The target is holo-[acyl-carrier-protein] synthase from an unclassified member of Candidatus Melainabacteria.

Target sequence: MIENFFIGTDIECIKRFETIKPDDKFSEKVYTNIELEYCFKKQYPAQHLAVRFAAKEAIIKALSASGVLQVNYTDIEIRNDKNNIPTAKVNTNIMKSYKIKISLSHCEDKAIAFVLLEKVE

Starting nanobody binder, numbered sequentially along the chain: QVQLVESGGGLVQAGGSLRLSCAASGFTFLSLLNRWYRQAPGKEREWVAAIFPGGDLQYYADSVKGRFTISRDNAKNTVYLQMNSLKPEDTAVYYCNVRDSAGLSSNYHYWGQGTQVTVSA

This is the structural model for those sequences.
Amino acid sequence: MIENFFIGTDIECIKRFETIKPDDKFSEKVYTNIELEYCFKKQYPAQHLAVRFAAKEAIIKALSASGVLQVNYTDIEIRNDKNNIPTAKVNTNIMKSYKIKISLSHCEDKAIAFVLLEKVE
Amino acid sequence: QVQLVESGGGLVQAGGSLRLSCAASGFTFLSLLNRWYRQAPGKEREWVAAIFPGGDLQYYADSVKGRFTISRDNAKNTVYLQMNSLKPEDTAVYYCNVRDSAGLSSNYHYWGQGTQVTVSA
């Protein structure tokens, strides 16, 4: 039943995010209030910003592959659960027909996200 | 419907202090990013300060850092801007702003009508 699965991936240079401020137009376009608060409480926000951007890009790619278009970055919210495992919530009605899993990782200079999307209807 | 009402503006001598208040109705501040902006005559509106929903993370424009303090009282649904060591260049209309990032289609910003601050030499 592989036809019901869609994937997305994205890689980002962490250095691009080192100059990002919470009040920038980029930050307002891309991140939710909760994501900004989480990232900017960290000693080094850039890696957390980069991997969340990569996650959103990967999610948009997976949704596009499934035929879902016009998803804004702020419709997607990346959080950590009680075990510090990254999860994604997409605030659209279409998500009732999908299940989503994400995996995030980074090294010194790069952040990567992988998304598995399952259409369940 | 969200309404934001600023108060506490007025005329003050250079070196003086004022405390601005922004009271919200129709919403609670719990998940909202609160900001202060200002606009001097003939100039573009500029960001001054922000306080995140948790209440313990604040950001300031370089021009006011060390002189201004943003705070919030969630029980009173009110945000404050304490302005100390005021300078003539702080003369502006000060606006309260709330960012709601939970929307399905786009970020919403809510604005107050503004309160005038005039700092005389």
């Amino acid at each position: 039943m592989i036809e019901n699965f869609f994937i997305g991936t994205d890689i980002e240079c962490i250095k691009r995010f080192e100059t990002i401020k919470p009040d920038d137009k980029f930050s307002e376009k891309v991140y939710t209030n909760i994501e900004l608060e989480y990232c900017f409480k960290k000693q080094y926000p850039a890696q957390h910003l980069a991997v969340r951007f990569a996650a959103k890009e990967a999610i948009i790619k997976a949704l596009s592959a499934s035929g879902v278009l016009q998803v804004n970055y702020t419709d997607i919210e990346i959080r950590n659960d009680k075990n510090n495992i990254p999860t994604a919530k997409v605030n659209t009605n279409i998500m009732k027909s999908y299940k989503i899993k994400i995996s995030l990782s980074h090294c010194e200079d790069k952040a990567i996200a992988f998304v598995l999307l399952e259409k369940v209807e | 419907q969200v309404q934001l009402v600023e108060s506490g503006g007025g005329l003050v001598q250079a070196g003086g202090s004022l405390r601005l208040s922004c009271a919200a109705s129709g919403f609670t501040f719990l998940s909202l990013l609160n900001r202060w902006y200002r606009q001097a005559p003939g100039k573009e509106r500029e960001w001054v300060a922000a306080i995140f929903p948790g209440g313990d993370l604040q950001y300031y424009a370089d021009s006011v850092k060390g002189r201004f303090t943003i705070s919030r009282d969630n029980a009173k649904n009110t945000v404050y801007l304490q302005m100390n060591s005021l300078k003539p260049e702080d003369t502006a209309v000060y606006y309260c702003n709330v960012r709601d990032s939970a929307g399905l289609s786009s970020n919403y910003h809510y604005w107050g009508q503004g309160t005038q601050v005039t700092v005389s030499a």

All structures and binding effects here are computed predictions, not measurements.

## Mutant 1: position 56

After mutation of aspartate 56 to glycine in CDR2, the binder is predicted to hold the target about as tightly as the starting design, which serves as the template until a mutant improves on it. Asp56 forms a salt bridge with target Lys41 but also sits near the like charge of target Glu37. Glycine gives up both and only grazes Glu37, so the lost attraction and the relieved repulsion may cancel. The template is unchanged.

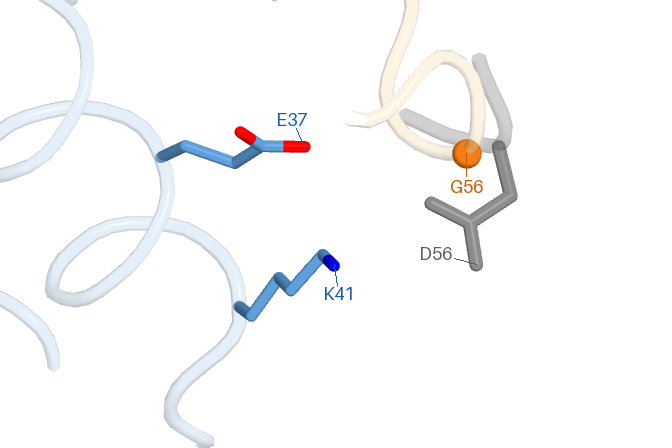
Aspartate 56 to glycine beside target Glu37 and Lys41, with the old side chain in gray, the new one in orange and target residues in blue. The close-ups each come from a single predicted structure, whose polar contacts are dashed; the text counts only contacts that most of the models share.

## Mutant 2: positions 31, 33 and 100

Relative to the template, changing serine 31 to glycine, leucine 33 to threonine and aspartate 100 to proline gives a poorer predicted binder. All three sit by target Asn33. In CDR1, Ser31 makes a backbone hydrogen bond to it and Leu33 packs against it, while Asp100 in CDR3 hardly reaches it.

The mutant cannot be placed reliably on the target, so its contacts are unknown. Threonine offers less packing surface, and glycine and proline could each reshape a loop, but no single mutation can be blamed. None is kept.

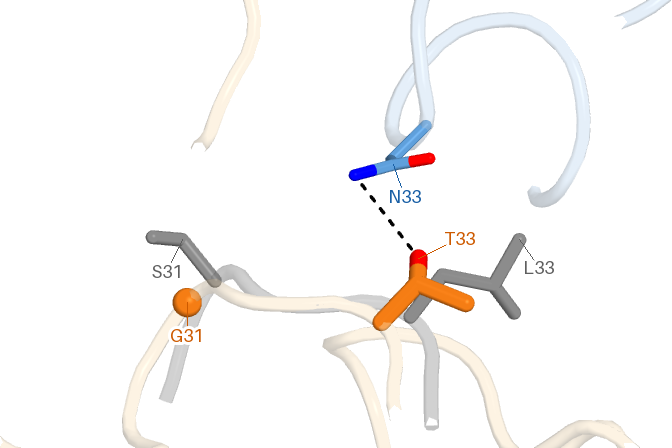
Leucine 33 to threonine and serine 31 to glycine, with target Asn33.

## Mutant 3: position 55

With glycine 55 changed to asparagine in CDR2, the binder likely ranks alongside the template in predicted binding. Asparagine, like glycine, only brushes target Glu37, and its amide finds no partner. Elsewhere, binder Tyr59 stops packing on target Phe40, at no evident cost. Gly55 stays in the template.

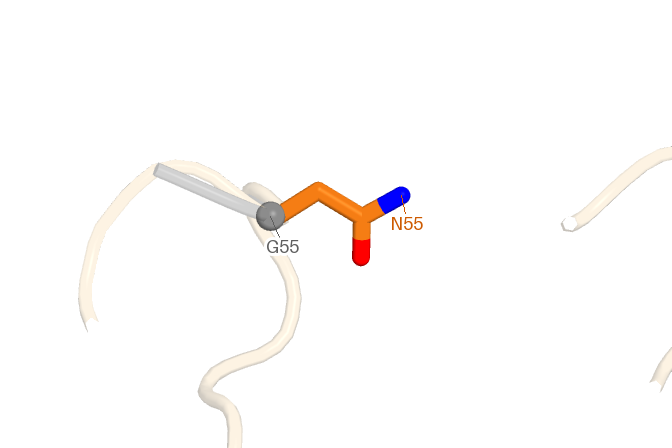
Close-up of glycine 55 to asparagine, with no target residue near enough to be drawn.

## Mutant 4: positions 35 and 52

The mutant combining arginine 35 to lysine with phenylalanine 52 to glycine is predicted to bind more weakly than the template. Arg35 in CDR1 packs on target Glu28 and forms a salt bridge with it. Phe52 in CDR2 lies against target Pro22, Leu36 and Glu37.

No dependable binding mode emerges for the mutant. Lysine keeps the charge but has a shorter reach and lacks arginine's flat hydrogen-bonding group, while glycine removes the aromatic ring altogether. Either could account for the drop, and both are discarded.

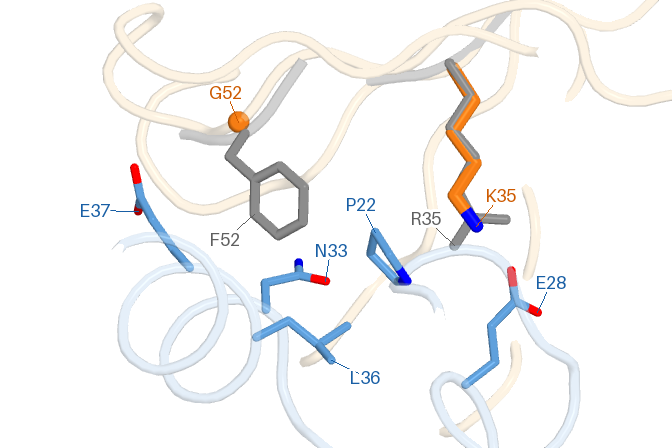
Phenylalanine 52 to glycine and arginine 35 to lysine, with the mutant laid onto the template's pose near target Pro22, Glu28, Asn33, Leu36 and Glu37.

## Mutant 5: positions 105 and 107

After mutation of serine 105 to glycine and asparagine 107 to alanine in CDR3, the modelled grip on the target is about as tight as the template's. Ser105 makes only glancing contact with target Asp75, whereas Gly105 forms a backbone hydrogen bond to it. Asn107 hydrogen bonds to the backbone of target Glu28, which alanine's methyl group cannot do, and Ala107 merely skims target Thr74. The gain plausibly offsets the loss, and the template stays as it is.

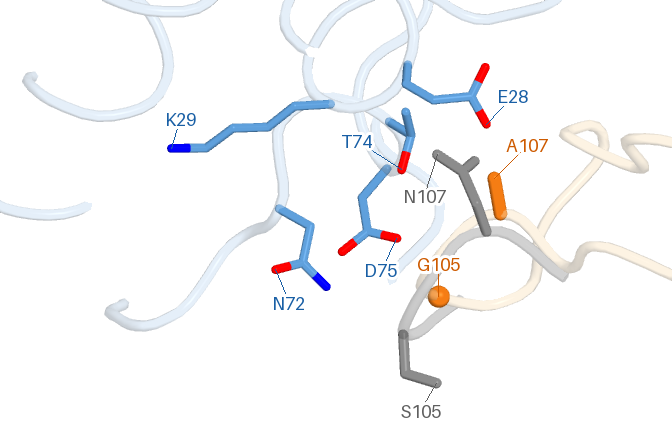
Serine 105 to glycine and asparagine 107 to alanine, with target Glu28, Lys29, Asn72, Thr74 and Asp75.

## Mutant 6: positions 33 and 35

Changing leucine 33 to proline and arginine 35 to glutamate makes for a poorer predicted binder than the template. The original residues pack on target Asn33 and pair with target Glu28, respectively, and the mutant's position on the target is uncertain. Glutamate would put a negative charge where Glu28 has a positive partner, and proline could distort the backbone nearby. The two effects cannot be separated, and neither mutation goes forward.

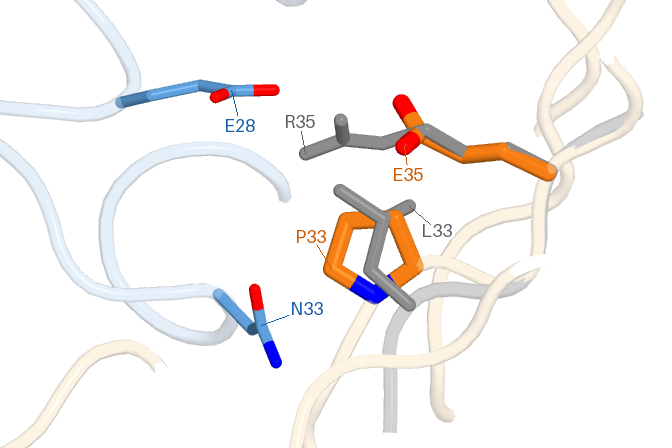
Arginine 35 to glutamate and leucine 33 to proline, with the mutant laid onto the template's pose beside target Glu28 and Asn33.

## Mutant 7: positions 57 and 104

With leucine 57 changed to glycine and leucine 104 to glutamine, the binder is expected to rank below the template. Leu57 in CDR2 packs on target Phe40, while Leu104 in CDR3 is only loosely in touch with target Asp75, Asn91 and Thr92. The prediction leaves the mutant's pose unresolved. Stripping the hydrophobic cover from Phe40 is a plausible cost, though the more polar glutamine may contribute. Both leucines remain.

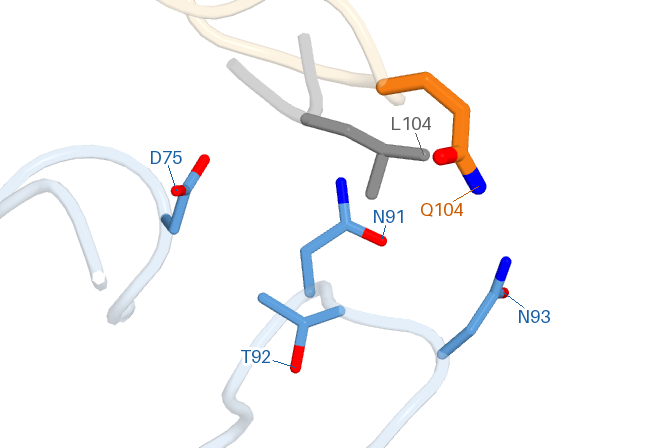
Leucine 104 to glutamine, with target Asp75, Asn91, Thr92 and Asn93.

## Mutant 8: position 101

The serine 101 to tyrosine mutant is predicted to bind more weakly than the template. Ser101 in CDR3 packs on target Thr32 and hydrogen bonds to the backbone of target Asn33. With tyrosine, the binder has no well-defined pose. A small hydroxyl side chain can tuck against the target's main chain, whereas tyrosine carries its hydroxyl beyond a bulky ring that probably does not fit. Serine is retained.

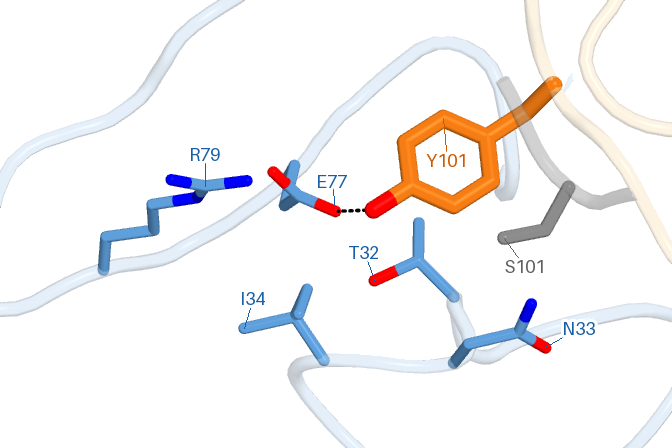
Serine 101 to tyrosine, with target Thr32, Asn33, Ile34, Glu77 and Arg79.

## Mutant 9: position 100

After mutation of aspartate 100 to phenylalanine, the binder is predicted to hold on about as tightly as the template does. Both residues have only marginal contact with target Asn33. Trading a charge for an aromatic ring with so little effect suggests that this side chain contributes little to the interface. The template keeps Asp100.

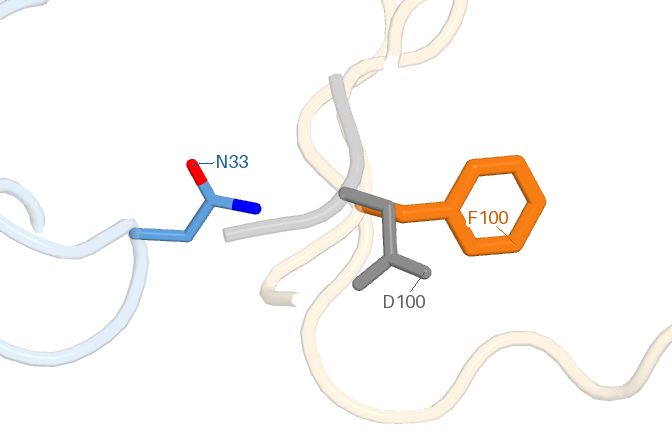
Aspartate 100 to phenylalanine, with target Asn33.

## Mutant 10: position 99

Relative to the template, arginine 99 to asparagine yields a poorer predicted binder. Arg99 in CDR3 packs on target Glu28, hydrogen bonds to the backbones of target Glu28 and Tyr31, and bonds to target Asn33 through both its own backbone and its side chain.

The mutant finds no convincing placement. Asparagine can hydrogen bond, but it is uncharged and probably too short to span these partners. Because the mutation is made alone, it points directly to the value of Arg99, which stays.

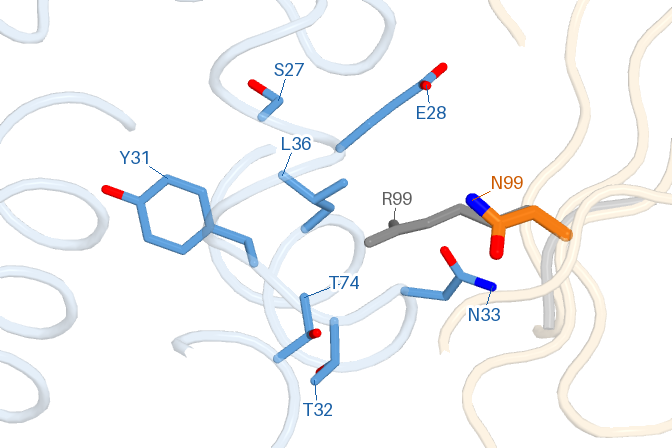
Arginine 99 to asparagine, with target Ser27, Glu28, Tyr31, Thr32, Asn33, Leu36 and Thr74.

## Mutant 11: positions 56, 57 and 59

With aspartate 56 changed to glutamine, leucine 57 to asparagine and tyrosine 59 to lysine, the binder likely ranks below the template in predicted binding. In the template, Asp56 pairs with target Lys41, Leu57 packs on target Phe40, and Tyr59 packs on target Pro22 and Phe40.

How the mutant sits is unclear. Since removing the Asp56 side chain is tolerated in mutant 1, suspicion falls on the polar replacements at 57 and 59, which suit a hydrophobic patch poorly. All three mutations are dropped.

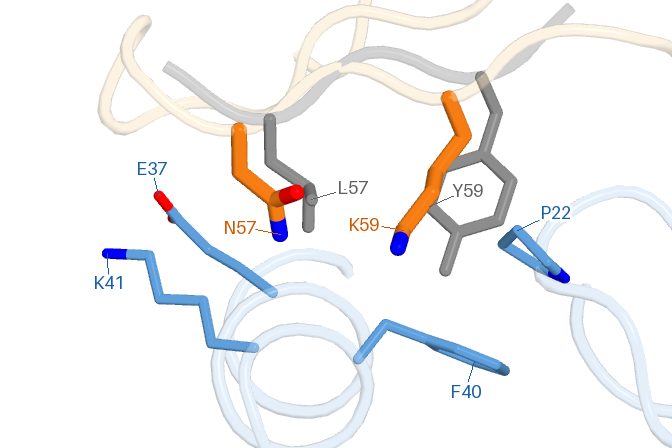
Leucine 57 to asparagine and tyrosine 59 to lysine, with target Pro22, Glu37, Phe40 and Lys41.

## Mutant 12: position 55

The glycine 55 to serine mutant is predicted to bind more tightly than the template. Where glycine only grazes target Glu37, serine hydrogen bonds to it through both backbone and side chain, and also packs on target Lys41. Binder Asp56 loses its salt bridge with Lys41, along with its unfavorable closeness to Glu37.

Asparagine brings no gain here in mutant 3, so polarity alone is not enough. Serine's short side chain appears to put a donor at the right distance from the carboxylate. This mutant becomes the template.

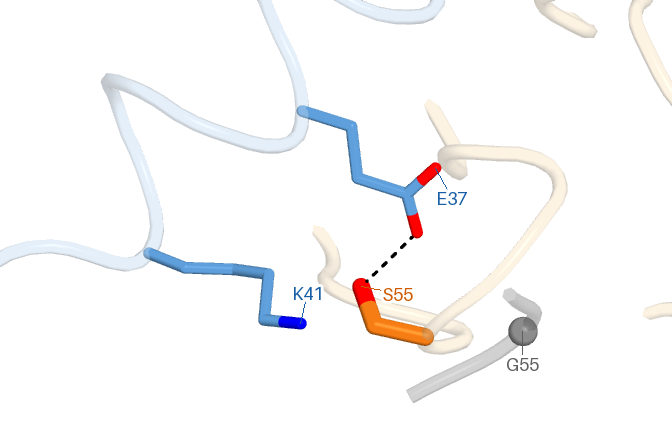
Glycine 55 to serine, with the old binder laid onto the new pose beside target Glu37 and Lys41.

## Mutant 13: positions 59 and 101

After mutation of tyrosine 59 to leucine and serine 101 to threonine, the binder is predicted to hold the target more tightly than the new template does. In that template, Tyr59 packs on target Pro22 and Phe40 and hydrogen bonds to the Phe40 backbone. Leucine keeps only the Pro22 contact. Ser101 now packs only on target Thr32, whereas threonine packs on both Thr32 and Asn33 and restores the hydrogen bond to the Asn33 backbone.

Elsewhere, binder Leu57 gains packing on target Glu37, binder Arg99 gains a salt bridge with target Glu28, and binder Phe52 leaves target Pro22. Threonine's added methyl group may improve the fit without the bulk of tyrosine, but neither mutation is tested alone. Both enter the template.

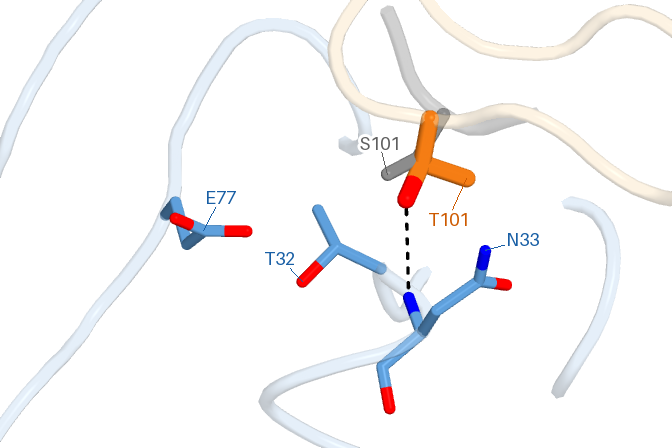
Serine 101 to threonine, with target Thr32, Asn33 and Glu77.

## Mutant 14: positions 35, 101 and 106

Relative to the template, changing arginine 35 to methionine, threonine 101 to asparagine and serine 106 to valine makes the binder a far poorer one in the prediction. Methionine cannot reproduce Arg35's salt bridge with target Glu28. Asparagine alters the shape that Thr101 fits against target Thr32 and Asn33. Valine lacks the hydroxyl with which Ser106, in this template, hydrogen bonds to target Thr74 and Asp75.

The mutant has no trustworthy pose. Disturbing separate polar contacts at once may explain the size of the drop, and the template is unchanged.

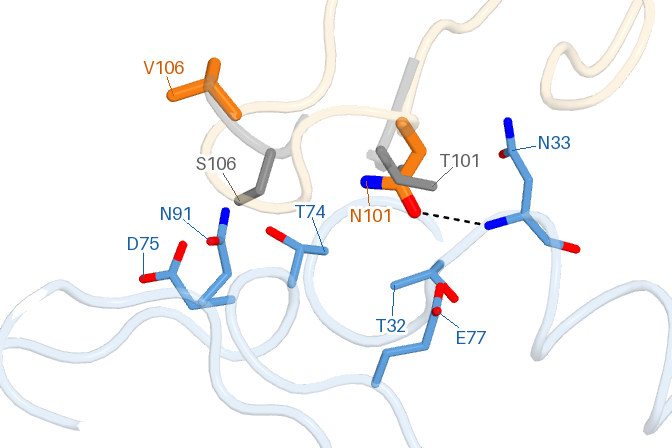
Threonine 101 to asparagine and serine 106 to valine, with target Thr32, Asn33, Thr74, Asp75, Glu77 and Asn91.

## Mutant 15: positions 31, 57 and 105

With serine 31 changed to threonine, leucine 57 to phenylalanine and serine 105 to glycine, the binder is expected to rank above the template. Position 31 scarcely contacts target Asn33 before or after. Phe57 packs on target Glu37, Phe40 and Lys41, as Leu57 does, but offers a broader surface. Ser105 has no consistent contact, while Gly105 forms a backbone-to-backbone hydrogen bond with target Thr74.

Binder Leu104 also gains packing on target Glu77, Lys89 and Val90, perhaps because glycine lets CDR3 settle differently. In exchange, binder Arg99 loses its salt bridge with Glu28, and binder Ser106 its hydrogen bonds to Thr74 and Asp75. Gly105 brings no net gain alongside Ala107 in mutant 5, so the credit belongs to the set, which is carried forward.

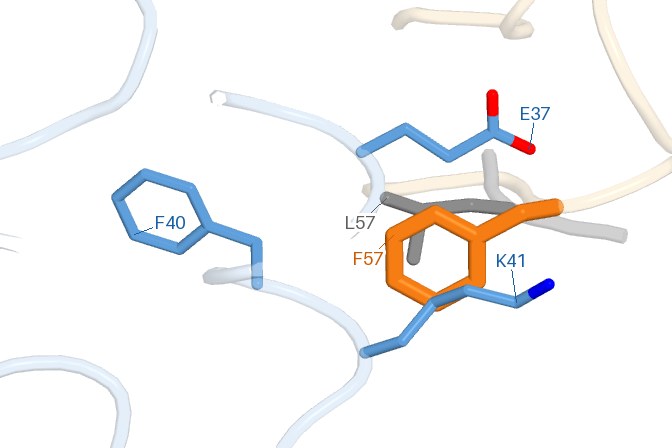
Leucine 57 to phenylalanine, with target Glu37, Phe40 and Lys41.

## What the predictions favor

Mutant 15 is the best design overall, carrying Thr31, Ser55, Phe57, Leu59, Thr101 and Gly105. It is predicted to bind far better than the starting design, with moderate confidence in the modelled interface.

Final sequence: QVQLVESGGGLVQAGGSLRLSCAASGFTFLTLLNRWYRQAPGKEREWVAAIFPGSDFQLYADSVKGRFTISRDNAKNTVYLQMNSLKPEDTAVYYCNVRDTAGLGSNYHYWGQGTQVTVSA

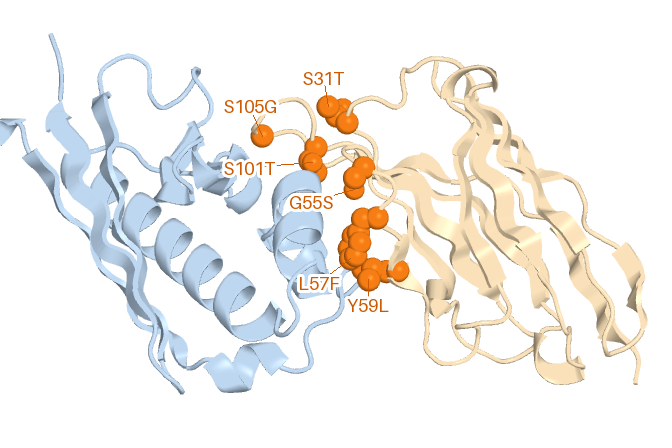
The whole final complex, with the target in pale blue, the binder in pale orange and side chains that differ from the start as orange spheres.

Around target Glu28, Tyr31, Thr32 and Asn33, the predictions favor long, positive hydrogen-bond donors at binder positions 35 and 99, both arginine, and a small hydroxyl side chain at 101. Binder Leu33 packs on Asn33, and binder Asn107 bonds to the Glu28 backbone.

Across target Pro22, Leu36, Glu37 and Phe40, they favor hydrophobic residues at binder positions 52, 57 and 59, with serine at 55 to hydrogen bond to Glu37. Framework Trp47, never mutated, rests on target Asp23. In CDR3, the best design uses Gly105 to meet the backbone of target Thr74 and Leu104 to cover target Glu77, Lys89, Val90 and Asn91.

The clearest changes to avoid are shortening Arg99 and placing a bulky ring at 101. Replacing Arg35 or Leu33, or putting glycine or polar residues on the hydrophobic patch, also looks unfavorable, though that evidence comes only from combined mutations. The side chains at binder positions 56 and 100 appear to matter little.